The target is Soj from Clostridioides, a ParA-family ATPase, and the sequence may cover just one domain. The site spans a glycine-rich loop near the N-terminus and a helix near the C-terminus.

Target: MKIISILSFKGGTGKTITSANMADILSVVHKKRVLLIDADKQGNLSQYFSKFEEKKGKGTAEMLLEDNANIHEYICKTENKNIDIITSNMYLYQADRMLFDSDRDKFSILKRLLEKVKNEYDFCIIDNAPSVDIVTINSLVASDEVIITVRADNFSLKGIKELLEQIENAKHVNKKIKFKGCIITHYQNNDVNNQFITLLQNICKVFETVIRLNKNVAESTFYQKTIMKYNKRCGATIDYKKLVNEYLNIE

Starting nanobody: EVQLVESGGGLVQPGGSLRLSCAASGRMDDLYLMGWFRQAPGQEREFVALIGTDGQHTDYSDSAKGRFTISRDNAKNTVYLQMNSLKPEDTGVYFCAAVPEDDGTDQYWGQGTQVTVSS

A model of the two together, with the target as the first chain:
Amino acid sequence: MKIISILSFKGGTGKTITSANMADILSVVHKKRVLLIDADKQGNLSQYFSKFEEKKGKGTAEMLLEDNANIHEYICKTENKNIDIITSNMYLYQADRMLFDSDRDKFSILKRLLEKVKNEYDFCIIDNAPSVDIVTINSLVASDEVIITVRADNFSLKGIKELLEQIENAKHVNKKIKFKGCIITHYQNNDVNNQFITLLQNICKVFETVIRLNKNVAESTFYQKTIMKYNKRCGATIDYKKLVNEYLNIE
Amino acid sequence: EVQLVESGGGLVQPGGSLRLSCAASGRMDDLYLMGWFRQAPGQEREFVALIGTDGQHTDYSDSAKGRFTISRDNAKNTVYLQMNSLKPEDTGVYFCAAVPEDDGTDQYWGQGTQVTVSS
């Protein structure tokens, strides 16, 4: 099983959309079994694949807090038989605080849990909150690869460098972790966007595939559908298919 | 960050009307695709209506067509759902949703307002 963390410095960078659409394309186009983990208290990834709930349930927070948790009790099926999900709720905020005060090995909980399902899935994609807390550290300690989503029109080089430092620091505990690259989202072909991409390329690896600004993305998000389910022929669907091909090293 | 606050829910008799409001606050310089979902007890959340930033691009579920009208006041960042000819099956919690129209990366939700259609 390959474990991938999706990170961003701030909200609105296409983090959740990338997590959802990579999973959908990996499963539908490439016939992969995918486990999704919603590790963002906003629950946006959960909305694509299962209902978001305001009440305490069997989500990521509850799983991380339970002593000797059985991960299978937290995995929900989706309408896609090749995608399962562990959902999120607002209880994730409390989990971070409770883990901080815990005497447990609070950084490797998710790693130990995912080891128990490593033969059941080809990929695990973790949709992280745009903050670096104990939940995010659990994701980094468990992950093989990290992807950062960045808007071409609005980003912080300082913020991206801070995330890159956190990934580098995580190598002291998780020697297998690799920064896979930045994915450019909200792309428009103009001088400002292209200059920003060039600046980013000087500091880290950037995927060649860009995700273009497309109104179908907003509509797909609103209808709670992946872009391929919403409009299989739009530019954003083409871009995400190319992105997954690049990620898999295929043409 | 965007905050959404719904109002206008309540108890109404079959055939009655309600007008829901959803006020958006926070980042006010963005343009938002906005609309409504509803959730009946024991059911999944379902689409009701959508309106684009220009107030002209609208969409309705089959159950809403001809009975419900969505409108918006961009000066107030508020979206309205006029619900006429209400039926018991319209009973549920009505949630406001918003997505930045130009990037569509995240969806924001309100806390919901209860609508009950009963004799």

Residues are numbered sequentially along each chain, without an antibody scheme. All structures and binding effects here come from modelling, with nothing measured.

Initially, the binder's Leu33, Phe37, Phe47, Leu50, Ala97 and Val99 surround Soj's Phe222, while CDR3 reaches toward the target's Arg151 and Gly12.

## Positions 99 and 107

With alanine in place of the binder's Val99 and serine in place of Gln107, predicted affinity decreases sharply. Valine lay against Soj's Ala218, Thr221 and Phe222, and glutamine hydrogen-bonded to the Phe222 backbone. The variant has no reliable placement, perhaps because the shorter side chains leave this patch underfilled.

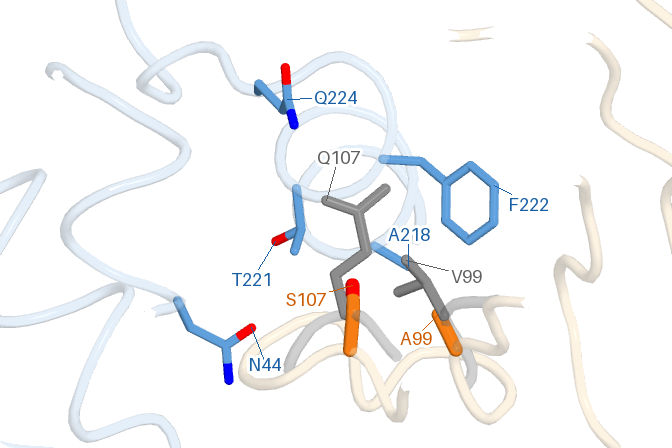
Ala99 and Ser107 near Soj's Ala218, Thr221 and Phe222, with old side chains gray, new ones orange and target residues blue. The close-ups each come from a single predicted structure, whose polar contacts are dashed; the text follows the consensus of the predictions, so the two can differ.

## Positions 100 and 103

Glycine in place of the binder's Pro100, with glutamate in place of Asp103, ranks far lower. Proline only grazed Soj's Ala218, but aspartate formed a salt bridge with its Arg151. The model cannot settle on an arrangement; either a floppier loop or a displaced charge could be responsible.

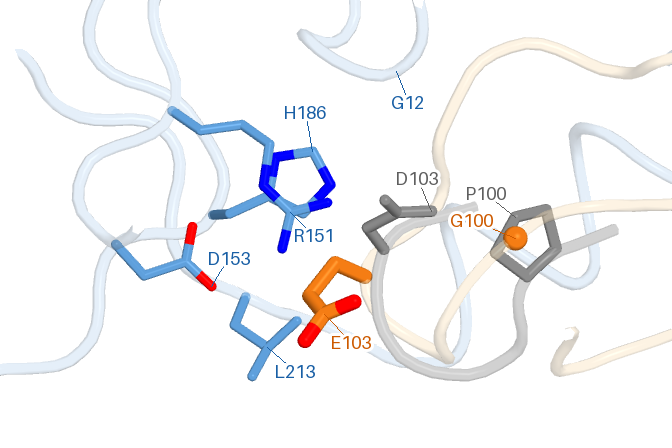
Gly100 and Glu103 with Soj's Arg151 and His186.

## Position 107

Leucine in place of the binder's Gln107 increases predicted affinity. Glutamine's contact with Soj's Thr221 and hydrogen bond to the Phe222 backbone give way to packing against Phe222 and Gln224, while the binder's Leu33 gains the target's Ala218. A nonpolar side chain apparently suits the aromatic ring better. This becomes the best design so far.

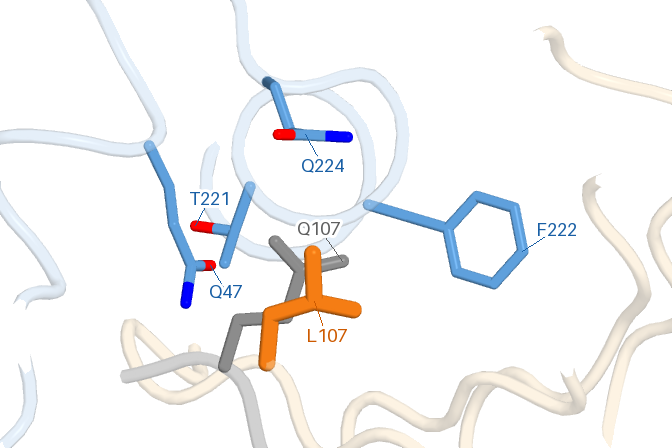
Leu107 with Soj's Thr221, Phe222 and Gln224.

## Positions 106 and 107

Lysine in place of the binder's Asp106, together with tyrosine in place of Leu107, is computed to be strongly unfavorable. Aspartate only brushed Soj's Gly12, Asn44 and Thr221, whereas leucine rested on Phe222 and Gln224. No dependable complex emerges, and this pair alone cannot show which swap matters.

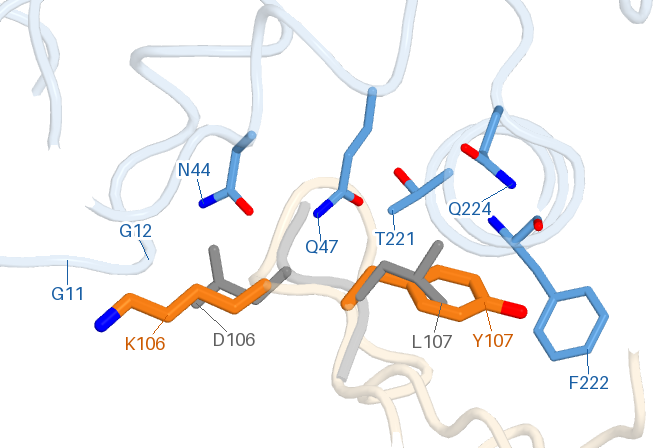
Lys106 and Tyr107, overlaid on the earlier design's pose, near Soj's Asn44, Phe222 and Gln224.

## Position 107 again

On its own, tyrosine in place of the binder's Leu107 also decreases predicted affinity steeply, again leaving the placement uncertain. The space beside Soj's Phe222 and Gln224 accepts glutamine and leucine but probably not a bulky ring. Tyrosine could thus account for the previous result, leaving lysine's effect unknown.

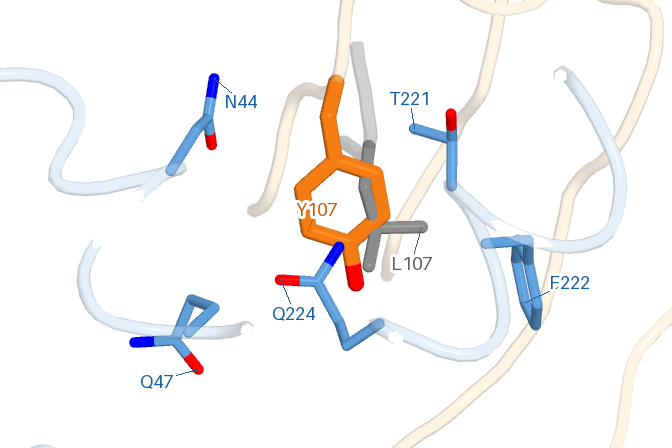
Tyr107 with Soj's Phe222 and Gln224.

## Position 102

Glutamate in place of the binder's Asp102 leaves the ranking essentially unchanged. Both acids merely skim Soj's Asn214, Lys215 and Ala218, so extra length seems to buy nothing, and the binder's Tyr32 loses its contact with the target's Lys215. Aspartate stays.

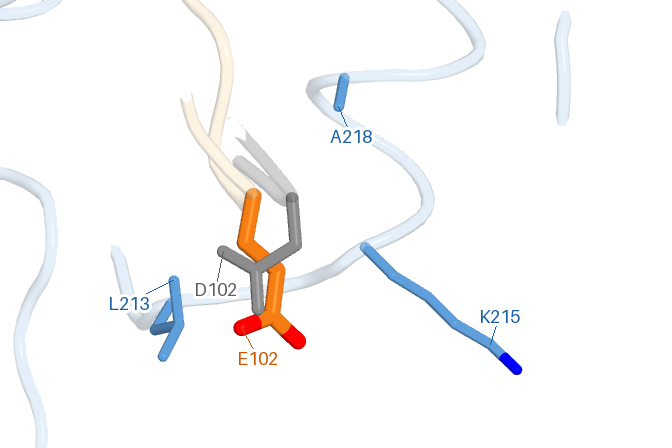
Glu102 with Soj's Leu213, Lys215 and Ala218.

## Positions 57 and 102

Predicted affinity increases with arginine in place of the binder's His57 and isoleucine in place of Asp102. Histidine scarcely reached Soj's Glu219, whereas arginine forms a salt bridge with it. Isoleucine nestles against the target's Leu213 and Lys215, and its backbone hydrogen-bonds to that of Ala218. Charge pairing and nonpolar packing may both contribute, but neither is isolated. Both swaps enter the best design so far.

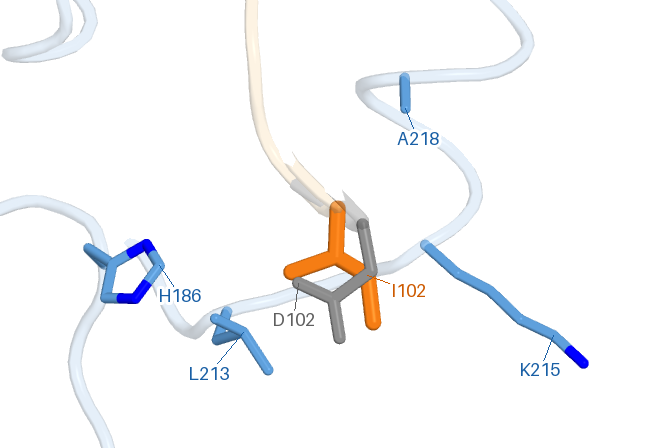
Ile102 with Soj's Leu213, Lys215 and Ala218.

## Positions 32 and 50

A variant with histidine in place of the binder's Tyr32 and proline in place of Leu50 ranks much lower. Tyrosine touched Soj's Ala218; histidine finds no lasting partner. Proline keeps the target's Phe222 but loses Tyr223, and the binder's Arg57 and Asp59 lose their bonds to Soj's Glu219 and Tyr223. Proline may distort the strand supporting CDR2, though histidine could share the cost.

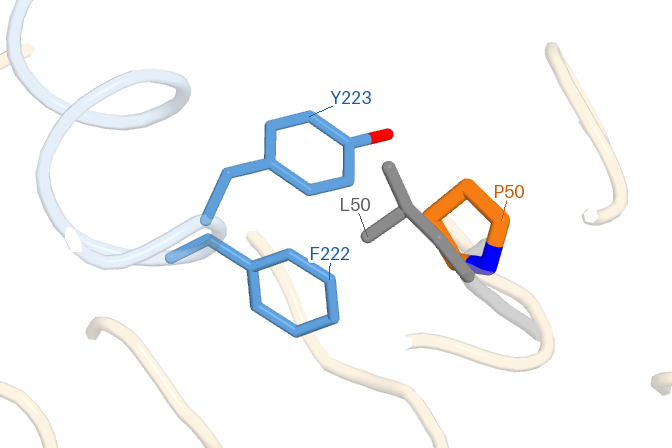
Pro50 with Soj's Phe222 and Tyr223.

## Positions 99 and 102

Arginine in place of the binder's Val99, plus asparagine in place of Ile102, is computed to be highly unfavorable. The old residues covered Soj's Ala218, Thr221, Phe222, Leu213 and Lys215. The new ones yield no trustworthy complex, plausibly because they bring charge and polarity to sites of nonpolar packing.

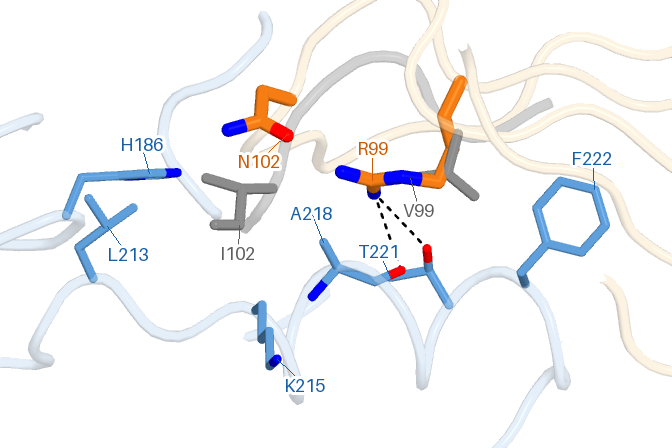
Arg99 and Asn102 near Soj's Leu213, Ala218 and Phe222.

## Positions 33 and 99

Tyrosine in place of both Leu33 and Val99 in the binder greatly decreases predicted affinity. Both aliphatic residues met Soj's Ala218 and Phe222, and the variant cannot be positioned with confidence. Two added rings probably overcrowd that surface.

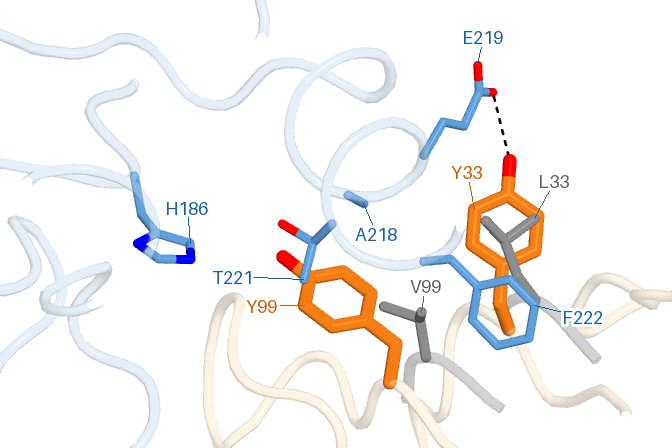
Tyr33 and Tyr99 with Soj's Ala218, Glu219 and Phe222.

## Positions 99 and 106

With tryptophan in place of the binder's Val99 and glutamate in place of Asp106, the design ranks far lower. Valine fitted against the target helix, and aspartate had come to hydrogen-bond with Soj's Asn44. The new geometry is unresolved. Tryptophan is likely too large, although glutamate's effect cannot be separated.

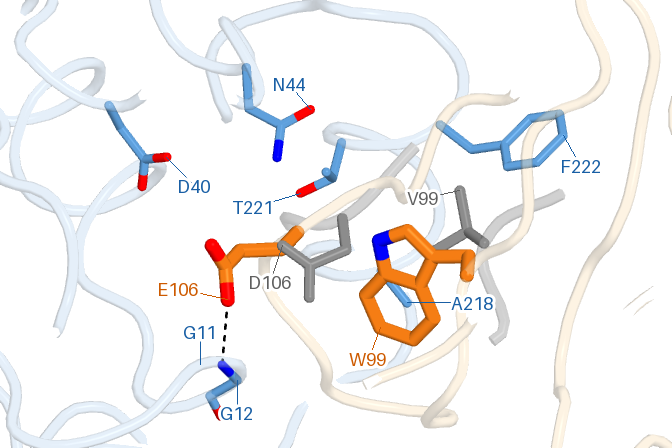
Trp99 and Glu106 with Soj's Asn44, Thr221 and Phe222.

## Positions 105 and 106

Aspartate in place of the binder's Thr105, with glycine in place of Asp106, is computed to be favorable. Threonine leaned on Soj's Ile17; aspartate keeps that contact, adds Gly12 and Gly14, and hydrogen-bonds to the backbone of Thr13, Gly14, Lys15 and Thr16. Such loops typically cradle phosphate, which the carboxylate may imitate. Glycine gives up the bond to the target's Asn44 but may help the binder's loop bend. The pair, whose contributions are not separated, joins the best design so far.

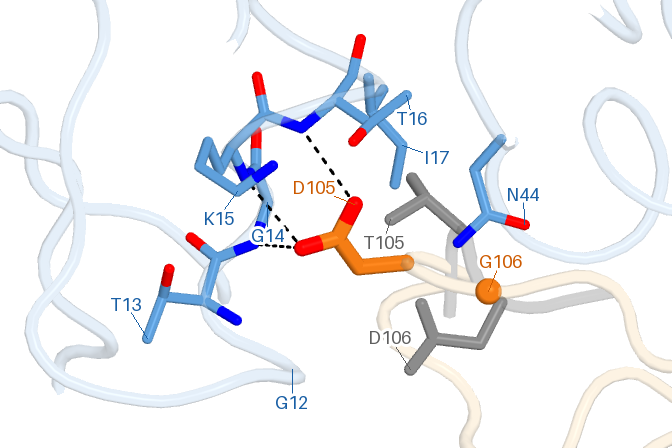
Asp105 and Gly106 with Soj's Gly12 through Ile17 and Asn44.

## Positions 102 and 104

Predicted affinity decreases with glutamate in place of the binder's Ile102 and tyrosine in place of Gly104. Tyrosine retains glycine's backbone bond to Soj's Thr221 and adds packing against His186, Leu213, Val217 and Ala218. However, glutamate abandons the target's Leu213 and Lys215, and the binder's Asp103 loses its salt bridge to Soj's Arg151. These losses seem to outweigh the added contact.

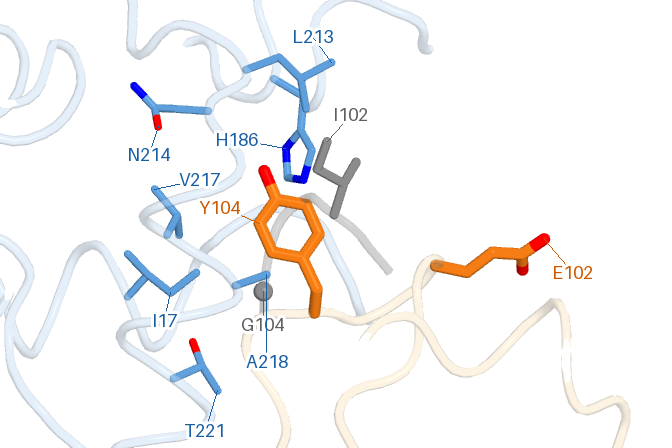
Glu102 and Tyr104 with Soj's His186, Leu213, Val217 and Thr221.

## Positions 101 and 102

Valine in place of the binder's Glu101, alongside glutamate in place of Ile102, ranks much lower. Valine has no stable partner, and Glu102 trades isoleucine's packing for backbone hydrogen bonds with Soj's Arg151 and His186. The salt bridges from the binder's Glu101 and Asp103 to Arg151 vanish, as does Gly104's bond to the target's Thr221, suggesting that CDR3 has shifted.

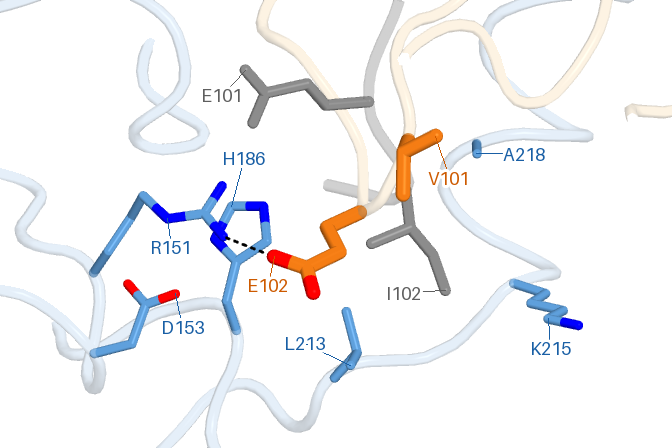
Val101 and Glu102 with Soj's Arg151, His186 and Leu213.

## The final design and the target's preferences

The best design overall carries Arg57, Ile102, Asp105, Gly106 and Leu107. It ranks far higher than the start, with a confidently modelled interface.

Final nanobody: EVQLVESGGGLVQPGGSLRLSCAASGRMDDLYLMGWFRQAPGQEREFVALIGTDGQRTDYSDSAKGRFTISRDNAKNTVYLQMNSLKPEDTGVYFCAAVPEIDGDGLYWGQGTQVTVSS

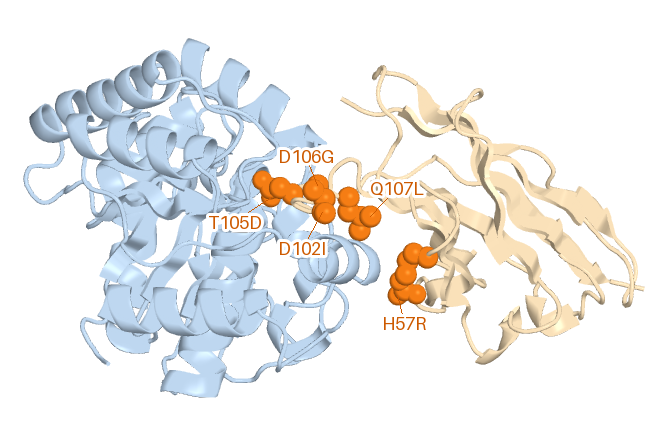
The whole final complex, with Soj pale blue, the binder pale orange and side chains differing from the start as orange spheres.

The predictions favor a close nonpolar fit around Soj's Phe222 and Tyr223, supplied by the binder's Leu33, Phe37, Phe47, Leu50, Ala97, Val99 and Leu107. Every variant replacing Val99 ranks far lower, though each carries a second swap.

Around that core, they favor isoleucine at binder position 102 against Soj's Leu213 and Lys215, arginine at 57 facing Glu219, and a hydrogen-bonding aspartate at 59 for Tyr223. Acids at binder positions 101 and 103 pair with the target's Arg151, while Asp105, flanked by glycines, engages the backbone of its glycine-rich loop.

The clearest thing to avoid is tyrosine at binder position 107. Paired swaps also argue against resizing Val99, adding a ring at 33, putting proline at 50, or sacrificing the salt bridges to Soj's Arg151 for extra contact elsewhere.